Researcher: Let's set out both chains first.
The target, a DUF718 domain-containing protein from Alphaproteobacteria: MMAAMNIVRMRVKPEREAEWLRFHRERDIGDFEGMTSLRVIRIGEHEYMVLGEWISMEALAATRPTMIAALDDFRDMLEELAEGGAVTDPRSGEVVIERLP
The binder we start from, a nanobody: EVQLVESGGGLVQPGGSLRLSCAASDYTFSVYNMGWYRQAPGKGREFVAAIDTSGSTKYADSVKGRFTISRDNSKNTVYLQMNSLRAEDTAVYYCAATDPLLSPGPYWGQGTQVTVSS

Predicted starting complex, target first:
């Protein structure tokens, strides 16, 4: 069973940024069955990637309803990224090479 | 992978109405953002309407007030109600599904033809 990651880019409304960060800092990630880590990285002004690592692609896919519920809780804090109203820019995949010191 | 099948297209007179449906094969339908796009002969595919996982909607300016997108998660179906149709609405209409968490590119249906002519 190969580990998996999803990586979701978001741009946060400036006036809601502290609230958005607090949401991620305080939320209970125990509901994300099979998640092994969650990181939030800043990649630019008001722009972030949320990085999830999972025991498998199957675990990641099975948790989507829970992750959507979380997204819906903070959706109004996000800027639109594309025509049609998308607020997320995701990528996902299996970990095919892992190197640890 | 989700498969999408559009239906409800046809020939209609200007001023008429049609209701398009798009049935999805995936039991996790509720996690997809859904949309309708259209392509007229000799033109690129253009955005028509979208509905996200929260039920929030967006429309192209050319269809606002005339078209309504909706979804029924219990039937794995998205709809496009098209009223006050005009000749310029003639196109193949495509359903699109995007996963806001896993992949940027949409899954596309095969399309259904809508022809508005007198």
């Amino acid at each position: 069973m190969m580990a998996a990651m999803n990586i979701v880019r978001m741009r946060v409304k400036p006036e809601r940024e502290a609230e958005w960060l607090r949401f991620h800092r305080e939320r209970d990630i125990g509901d994300f069955e099979g998640m092994t880590s969650l990181r939030v990285i800043r990649i630019g002004e008001h722009e972030y990637m949320v990085l999830g690592e999972w025991i498998s692609m199957e675990a990641l896919a099975a948790t989507r309803p829970t992750m959507i519920a979380a997204l819906d809780d903070f959706r109004d804090m996000l800027e639109e990224l594309a025509e049609g109203g998308a607020v997320t820019d995701p990528r996902s995949g299996e970990v095919v090479i892992e190197r640890l010191p | 992978e989700v498969q999408l099948v559009e239906s409800g297209g046809g020939l209609v007179q200007p001023g008429g109405s049609l209701r398009l449906s798009c049935a999805a094969s995936d039991y996790t339908f509720s996690v997809y953002n859904m949309g309708w796009y259209r392509q007229a002969p000799g033109k690129g595919r253009e955005f028509v309407a979208a509905i996200d996982t929260s039920g929030s909607t967006k429309y192209a300016d050319s269809v606002k007030g005339r078209f309504t997108i909706s979804r029924d998660n219990s039937k794995n179906t998205v709809y496009l109600q098209m009223n006050s149709l005009r000749a310029e609405d003639t196109a193949v209409y495509y359903c699109a599904a995007t996963d806001p968490l896993l992949s940027p590119g949409p899954y596309w249906g095969q399309g259904t033809q809508v022809t508005v002519s007198s």

Modeller: Residues are numbered straight along each chain, not by an antibody scheme. Poses and verdicts alike are a structure model's opinion of the interface; nothing here is measured in a lab.

Researcher: What does the site look like?

Modeller: On the target, helices offer a greasy strip, Leu60, Met67, Ile68 and Leu71, flanked by charged Arg64, Asp72 and Arg75. Strand residues Asn6 and Asp89 to Ser92 lie along one side, and loops add Glu80, Glu83, Gly84 and Thr88. On the binder, CDR1 places Thr28 and Val31 by Arg64. In CDR2, Asp52 pairs with Arg75, Thr53 hydrogen-bonds to Asp72 and Arg75, and Lys58 pairs with Glu80. In CDR3, Asp99 pairs with Arg64, Leu101 and Leu102 cover the greasy strip, and the backbones of Pro100 and Leu102 hydrogen-bond to Thr88 and Ser92.

Researcher: Start in CDR3. p.Asp99Trp: keep or toss, binding-wise?

Modeller: Toss; predicted binding worsens greatly, and the starting design remains the current lead. Asp99 makes a salt bridge with the target's Arg64. Trp99 has no charge to offer that arginine, and the model no longer settles on a trustworthy pose. Losing the charge pair is a likely reason.

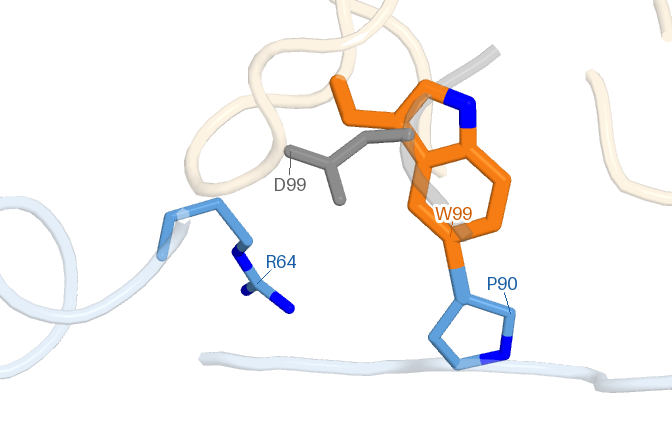
Close-up of p.Asp99Trp near the target's Arg64 and Pro90, with the old side chain gray, the new one orange and the target's residues blue. These views use one predicted model apiece and draw its polar contacts as dashes; the text follows the consensus of the predictions, so the two can differ.

Researcher: True or false: relative to the current lead, p.Val31Tyr in CDR1 would favor binding to the target.

Modeller: True, as a prediction; this mutant becomes the current lead. Val31 sits against the target's Arg64, Pro65 and Ile68, and Tyr31 touches the same three. The larger aromatic ring may cover them more fully, though the contact list doesn't show that. Elsewhere, the backbone of Leu101 gains a hydrogen bond to the target's Asn6.

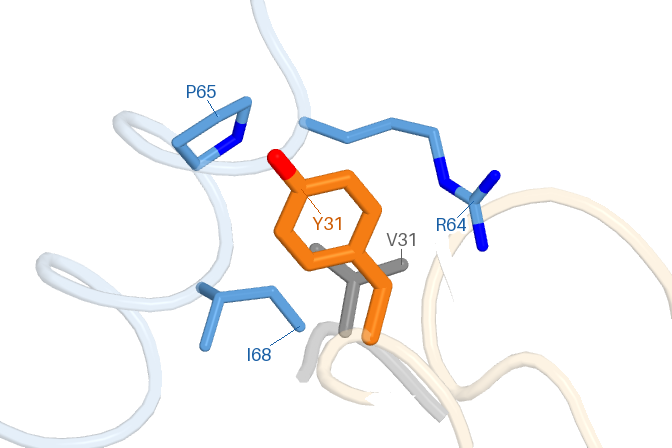
Close-up of p.Val31Tyr beside the target's Arg64, Pro65 and Ile68.

Researcher: Is p.Gly105Arg, late in CDR3, harmful or helpful to the complex with the target?

Modeller: Helpful, the model predicts, so Arg105 joins Tyr31 in the current lead. The contacts don't explain it: neither Gly105 nor Arg105 holds a steady contact with the target, and nothing else at the interface changes.

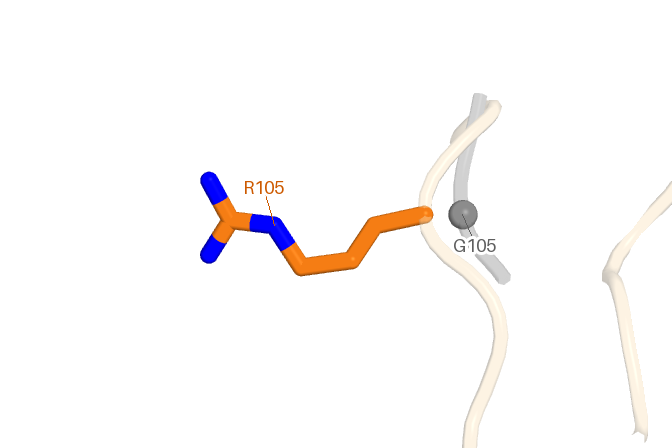
Close-up of p.Gly105Arg, with no target residue close enough to be drawn.

Researcher: Next, a triple mutant: p.Lys58Val in CDR2 with p.Leu102Phe and p.Pro104Leu in CDR3. Keep or toss?

Modeller: Toss; binding is predicted to be far weaker, and the lead stands. Val58 gives up the salt bridge with the target's Glu80 and only grazes the loop there. Phe102 keeps its backbone bonds to Ser92 and reaches more of the target, including Asn6 and Met67. Leu104 still touches Arg91 and adds a backbone bond with Pro90. Meanwhile Thr28 loses its hydrogen bond to Arg64, and Pro100 its contact with Ile68. The losses may outweigh the gains, but the three swaps can't be separated here.

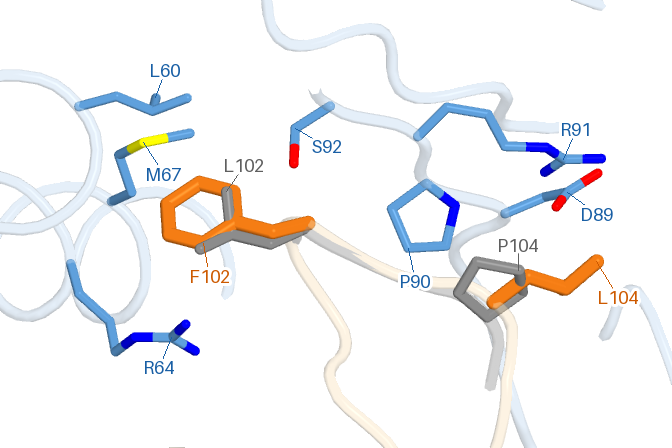
Close-up of p.Leu102Phe and p.Pro104Leu near the target's Leu60, Arg64, Met67 and Asp89 to Ser92.

Researcher: True or false: relative to the current lead, p.Tyr31Gly would favor binding.

Modeller: False; predicted binding is about unchanged, and the lead keeps Tyr31. Glycine removes the ring that rests on the target's Arg64, Pro65 and Ile68. Its backbone hydrogen-bonds to Arg64 instead, while Thr28 loses its own bond to that arginine. The new bond may offset part of the loss.

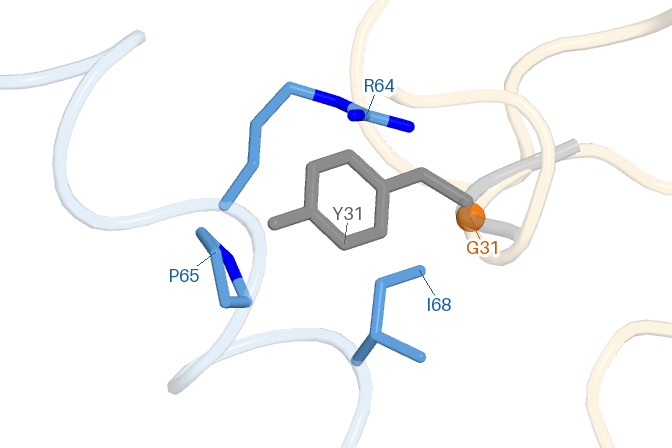
Close-up of p.Tyr31Gly beside the target's Arg64, Pro65 and Ile68.

Researcher: Now three neighbours in CDR3 together: p.Asp99Ser, p.Leu101Trp and p.Leu102Gln. Harmful or helpful?

Modeller: Harmful, and by a wide margin, in the prediction; the lead stays. The model loses confidence in the pose, so the new contacts can't be read. At stake are Asp99's salt bridge with the target's Arg64, Leu101's cover over Met67 and Ile68, and Leu102's contacts with Leu60, Arg64 and Ser92. Ser99 has no charge and Gln102 is polar where leucine was greasy, which may both hurt, but no single swap can be blamed.

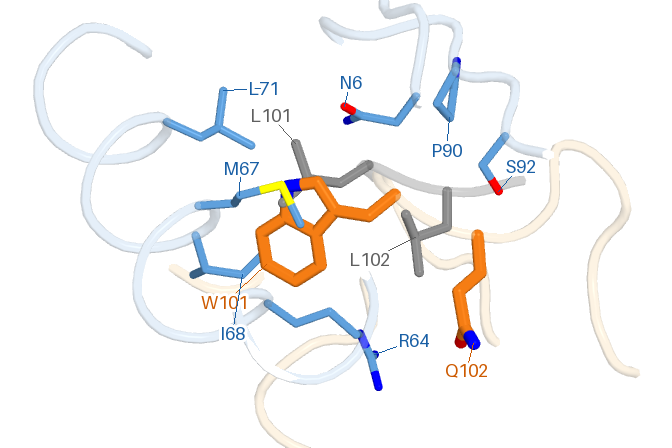
Close-up of p.Leu101Trp and p.Leu102Gln laid onto the earlier design's pose, near the target's Asn6, Arg64, Met67, Ile68, Leu71, Pro90 and Ser92.

Researcher: Over to CDR2. p.Thr53Glu: keep or toss?

Modeller: Toss; the model expects much weaker binding, so Thr53 stays. Thr53 touches the target's Ile68 and hydrogen-bonds to both Asp72 and Arg75. Glu53 still touches Ile68 and forms a salt bridge with Arg75, but its negative charge now lies close to that of Asp72. That repulsion is a plausible cause. Pro100 also loses its contacts with Ile68 and Leu71.

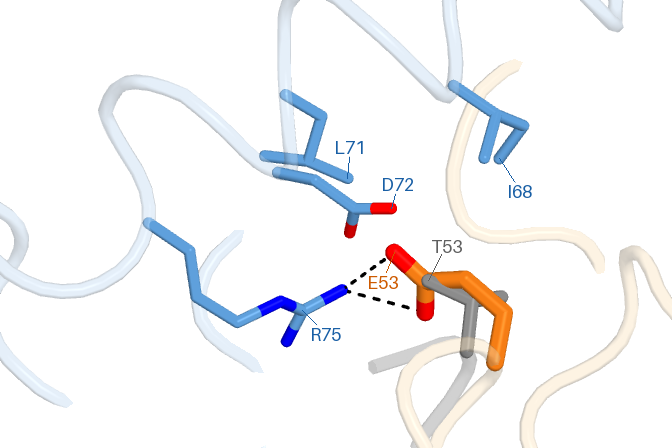
Close-up of p.Thr53Glu near the target's Ile68, Leu71, Asp72 and Arg75.

Researcher: True or false: a mutant combining p.Lys58Thr, p.Pro100Tyr and p.Ser103Phe would favor binding over the current lead.

Modeller: False; it is predicted to disfavor binding strongly, and the lead is unchanged. No dependable pose emerges. Before the swaps, Lys58 pairs with the target's Glu80, Pro100 rests on Ile68 and Leu71, and Ser103 only grazes Pro90. Two bulky rings in a close-fitting loop may be hard to fit, but the trio doesn't show which swap matters.

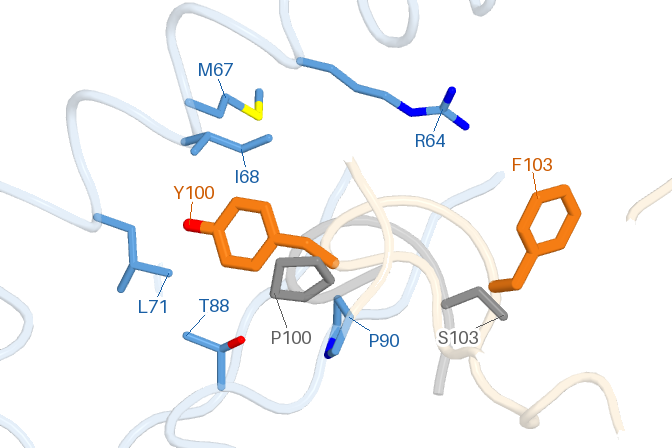
Close-up of p.Pro100Tyr and p.Ser103Phe near the target's Arg64, Met67, Ile68, Leu71, Thr88 and Pro90.

Researcher: Is p.Tyr31Phe harmful or helpful?

Modeller: Neither; it is predicted to be roughly neutral, and Tyr31 stays in the lead. Phe31 keeps the ring and the same three target neighbours, Arg64, Pro65 and Ile68. Only the hydroxyl goes, and it has no listed hydrogen bond to the target, so its loss probably costs little.

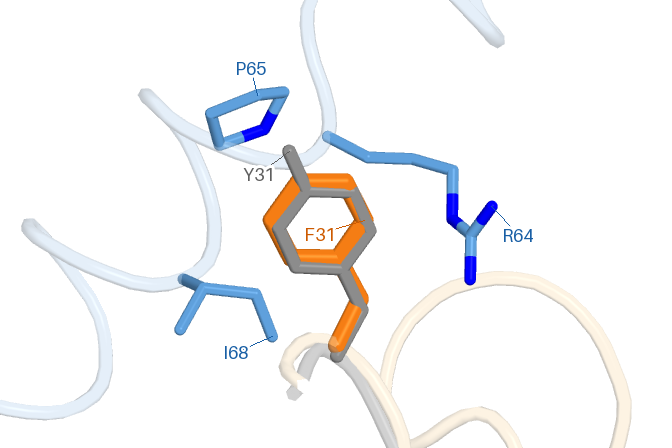
Close-up of p.Tyr31Phe beside the target's Arg64, Pro65 and Ile68.

Researcher: p.Thr28Pro, also in CDR1: keep or toss?

Modeller: Either; predicted binding is about the same, and the lead keeps Thr28. Thr28 hydrogen-bonds to the target's Arg64, whereas Pro28 makes no steady contact. That bond seems dispensable, perhaps because Arg64 has other partners, Asp99 among them.

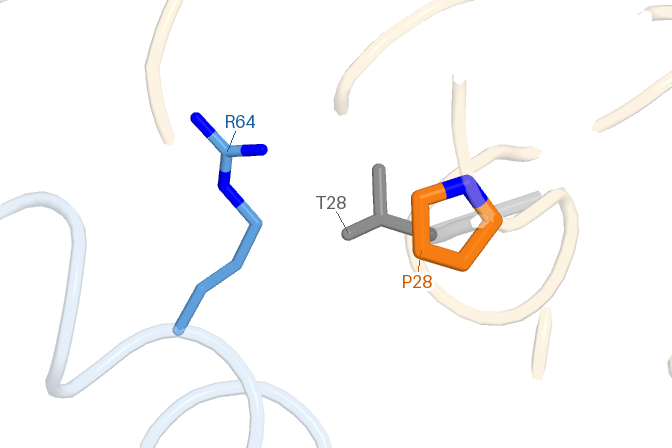
Close-up of p.Thr28Pro near the target's Arg64.

Researcher: True or false: p.Asp52Glu, which keeps the acid in CDR2, would favor binding over the current lead.

Modeller: False; the prediction is that it disfavors binding, so Asp52 stays. Glu52 still touches the target's Arg75 and keeps the salt bridge. The one listed loss is Lys58's contact with Gly84. Glutamate's longer side chain may fit less well, but the contacts explain little of the drop.

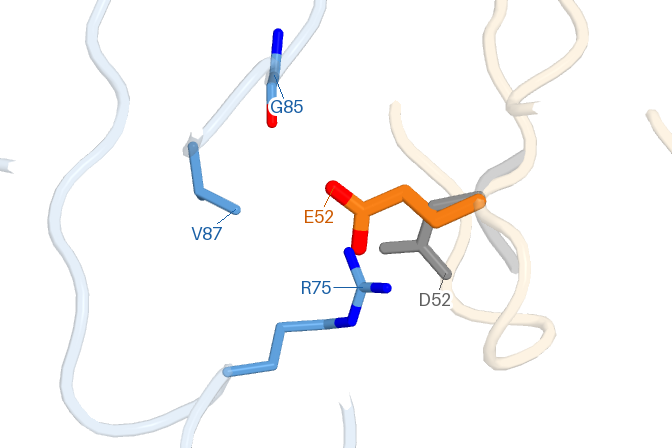
Close-up of p.Asp52Glu near the target's Arg75, Gly85 and Val87.

Researcher: Another triple: p.Tyr32Asp in CDR1 with p.Pro100Leu and p.Leu101Phe in CDR3. Harmful or helpful?

Modeller: Harmful, according to the model, and the lead stands. Tyr32 only grazes the target's Arg64, while Asp32 forms a salt bridge with it. Phe101 keeps Leu101's contacts and adds Leu71. Leu100 keeps the backbone bond to Thr88 but loses proline's contact with Ile68 and Leu71. Asp52 also stops touching Arg75, and Thr28 loses its bond to Arg64. New contacts evidently don't guarantee a better prediction, and the trio hides which swap costs most.

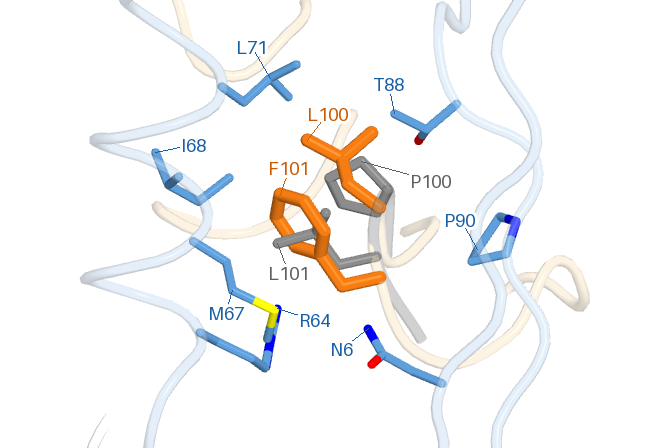
Close-up of p.Pro100Leu and p.Leu101Phe near the target's Asn6, Arg64, Met67, Ile68, Leu71, Thr88 and Pro90.

Researcher: p.Thr53Tyr: keep or toss?

Modeller: Toss; predicted binding worsens, and the lead keeps Thr53. Tyr53 touches more of the target, Ile68, Leu71 and Arg75, and still hydrogen-bonds to Arg75 and to the backbone of Asp72. But Asp52 loses its contact with Arg75, and Pro100 its contacts with Ile68 and Leu71. The bulkier ring may be crowding those neighbours.

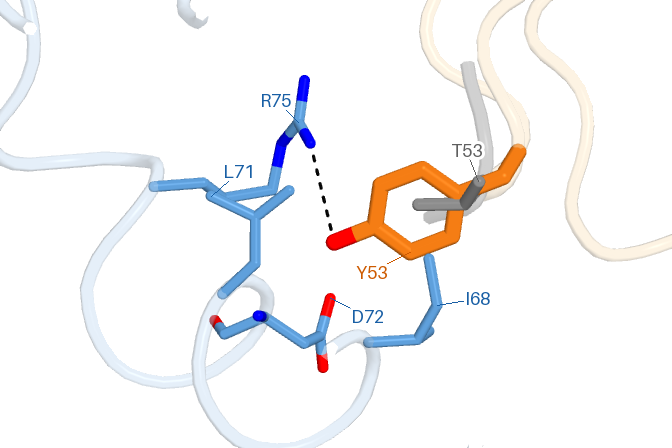
Close-up of p.Thr53Tyr near the target's Ile68, Leu71, Asp72 and Arg75.

Researcher: True or false: p.Lys58Val, on its own this time, would favor binding over the current lead.

Modeller: False; binding is predicted to be about unaffected, and Lys58 stays. Valine loses the salt bridge with the target's Glu80 and only grazes Gly84 and Gly85. The charge pair therefore looks optional, perhaps because it sits at an exposed edge. The earlier triple with this swap needs more than the loss of Lys58 to explain its large drop.

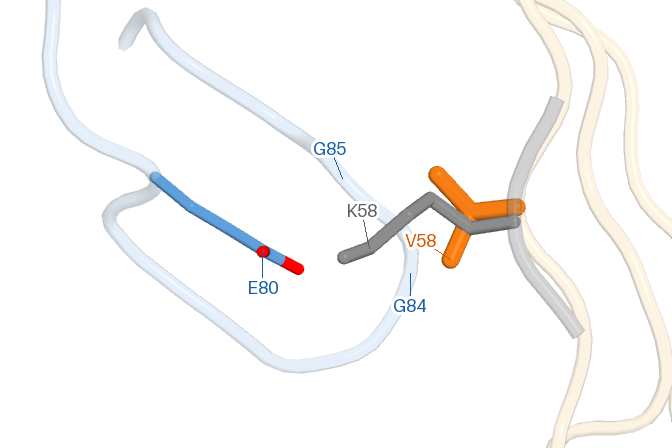
Close-up of p.Lys58Val near the target's Glu80, Gly84 and Gly85.

Researcher: Is p.Ser103Pro harmful or helpful?

Modeller: Harmful, with a large predicted loss; Ser103 remains in the lead. Ser103 has only a marginal contact with the target's Pro90, so contacts alone don't explain it. With Pro103 the model finds no reliable pose. Proline is rigid, and may stop CDR3 from taking the shape its neighbours need.

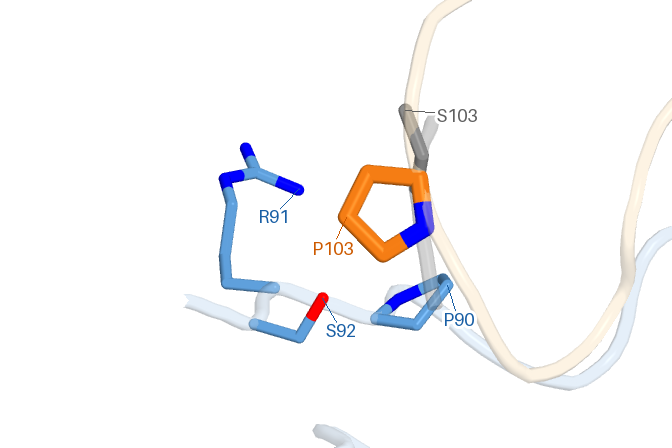
Close-up of p.Ser103Pro near the target's Pro90, Arg91 and Ser92.

Researcher: p.Thr28Ser, p.Leu102Glu and p.Pro104Asn in one mutant: keep or toss?

Modeller: Toss; the model predicts far weaker binding, and the lead holds. Ser28 only brushes the target's Arg64. Glu102 gains a salt bridge with Arg64 and keeps the backbone bonds to Ser92, but gives up leucine's greasy contact with Leu60. Asn104 trades Arg91 for hydrogen bonds with Asp89 and the backbone of Pro90. A charge beside a greasy patch is a plausible problem, though the swaps came together.

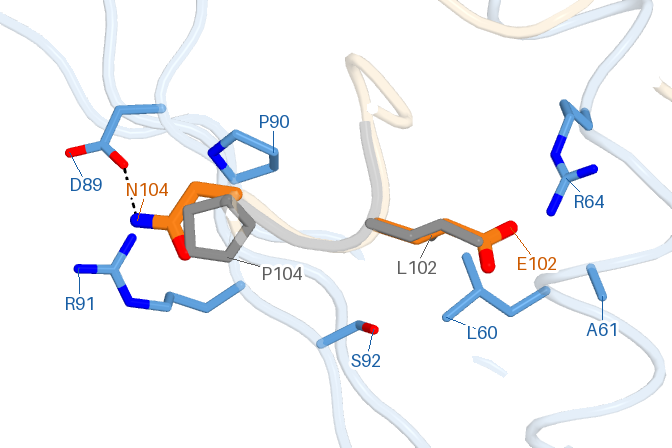
Close-up of p.Leu102Glu and p.Pro104Asn near the target's Leu60, Ala61, Arg64 and Asp89 to Ser92.

Researcher: True or false: p.Thr28Ile, p.Tyr31Asp and p.Pro104Ile together would favor binding over the current lead.

Modeller: False; together they are predicted to disfavor it strongly, so none is kept. Ile28 rests on the target's Arg64, Asp31 forms a salt bridge with that arginine but loses Pro65, and Ile104 spreads over Asp89, Pro90 and Arg91. Against that, Leu101 loses its backbone bond to Asn6, and Lys58 its contact with Gly84. These modest losses don't account for so large a drop.

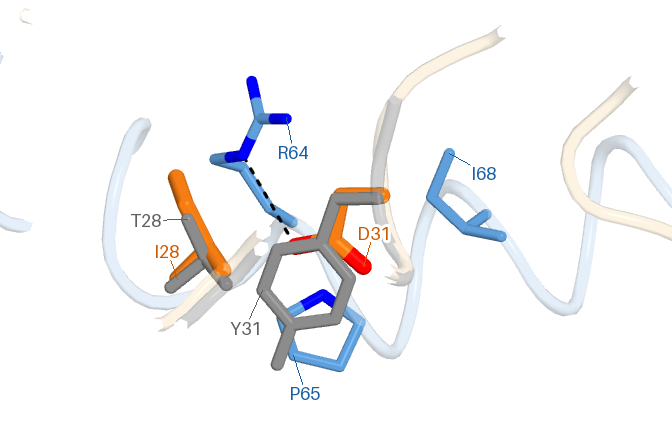
Close-up of p.Thr28Ile and p.Tyr31Asp near the target's Arg64, Pro65 and Ile68.

Researcher: p.Tyr31Val, p.Thr53Ser and p.Pro104Asn: harmful or helpful?

Modeller: Neither; the model calls it roughly neutral, and the lead is unchanged. Val31 touches the same target residues as Tyr31. Ser53 keeps the hydrogen bonds to Asp72 and Arg75 but loses Ile68. Asn104 again bonds to Asp89 and Pro90 rather than resting on Arg91. Each swap is small or keeps polar bonds, which may be why the set is tolerated.

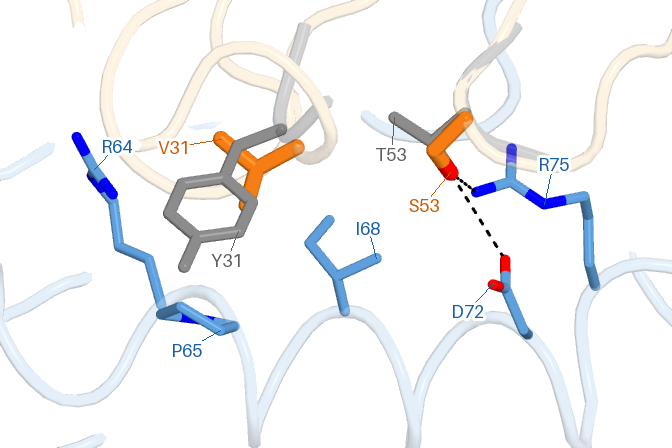
Close-up of p.Tyr31Val and p.Thr53Ser near the target's Arg64, Pro65, Ile68, Asp72 and Arg75.

Researcher: And p.Asn33Asp in CDR1, p.Asp52Tyr in CDR2 and p.Leu102Phe in CDR3: keep or toss?

Modeller: Keep; predicted binding improves, and all three swaps enter the lead. Asn33 has no steady contact, but Asp33 forms a salt bridge with the target's Arg75, taking over the role Asp52 gives up. Tyr52 rests on Arg75 and Gly85, and its side chain hydrogen-bonds to the backbone of Gly84. Phe102 keeps the backbone bonds to Ser92 and adds Asn6 and Met67. Thr28's bond to Arg64 is lost. Keeping an acid for Arg75 while adding aromatic contact may explain the gain, but the credit belongs to the set.

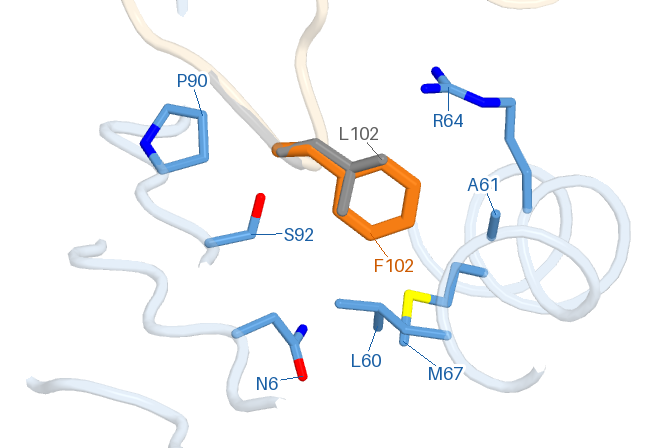
Close-up of p.Leu102Phe near the target's Asn6, Leu60, Ala61, Arg64, Met67, Pro90 and Ser92.

Researcher: So where does the design end up?

Modeller: This mutant is the overall best, with a confident predicted interface and a large predicted gain over the start. It carries p.Val31Tyr, p.Asn33Asp, p.Asp52Tyr, p.Leu102Phe and p.Gly105Arg.
The final binder: EVQLVESGGGLVQPGGSLRLSCAASDYTFSYYDMGWYRQAPGKGREFVAAIYTSGSTKYADSVKGRFTISRDNSKNTVYLQMNSLRAEDTAVYYCAATDPLFSPRPYWGQGTQVTVSS

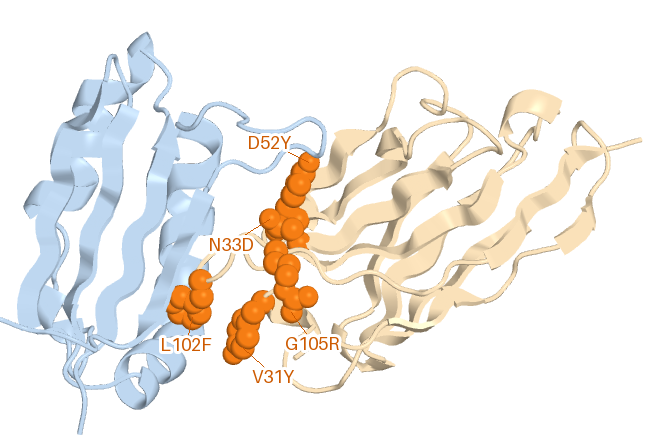
The whole final complex, target pale blue and binder pale orange, with the side chains that differ from the start as orange spheres.

Researcher: What does this target want from a binder?

Modeller: The predictions favor an acid for each of two arginines. Asp99 serves Arg64, and both replacements tried there lose the pose, though serine came with other swaps. Arg75 can be served from position 52 or, in the final set, from 33. At 52, aspartate is favored over glutamate, and tyrosine does well when Asp33 comes with it.

The greasy strip calls for greasy side chains at 101 and 102, while the backbone at 102 holds Ser92. Phe102 appears in one poor set and one good one, so its own effect is unsettled; glutamine and glutamate appear only in poor sets. Pro100 is best left alone, since both sets that change it do worse.

At 53, the predictions favor a small hydroxyl side chain: threonine, or perhaps serine. Avoid glutamate near Asp72, and bulky tyrosine. Avoid proline at 103 too, even though that residue hardly meets the target.

Other places are forgiving. Position 31 accepts tyrosine, phenylalanine or glycine about equally, Thr28 can become proline, and Lys58 can become valine. Asn104 is tolerated in one set but not another. Arg105 helps for reasons the contacts don't show. The broader lesson is that an added contact is worth little if it disturbs its neighbours, and that all of this remains prediction until someone measures binding.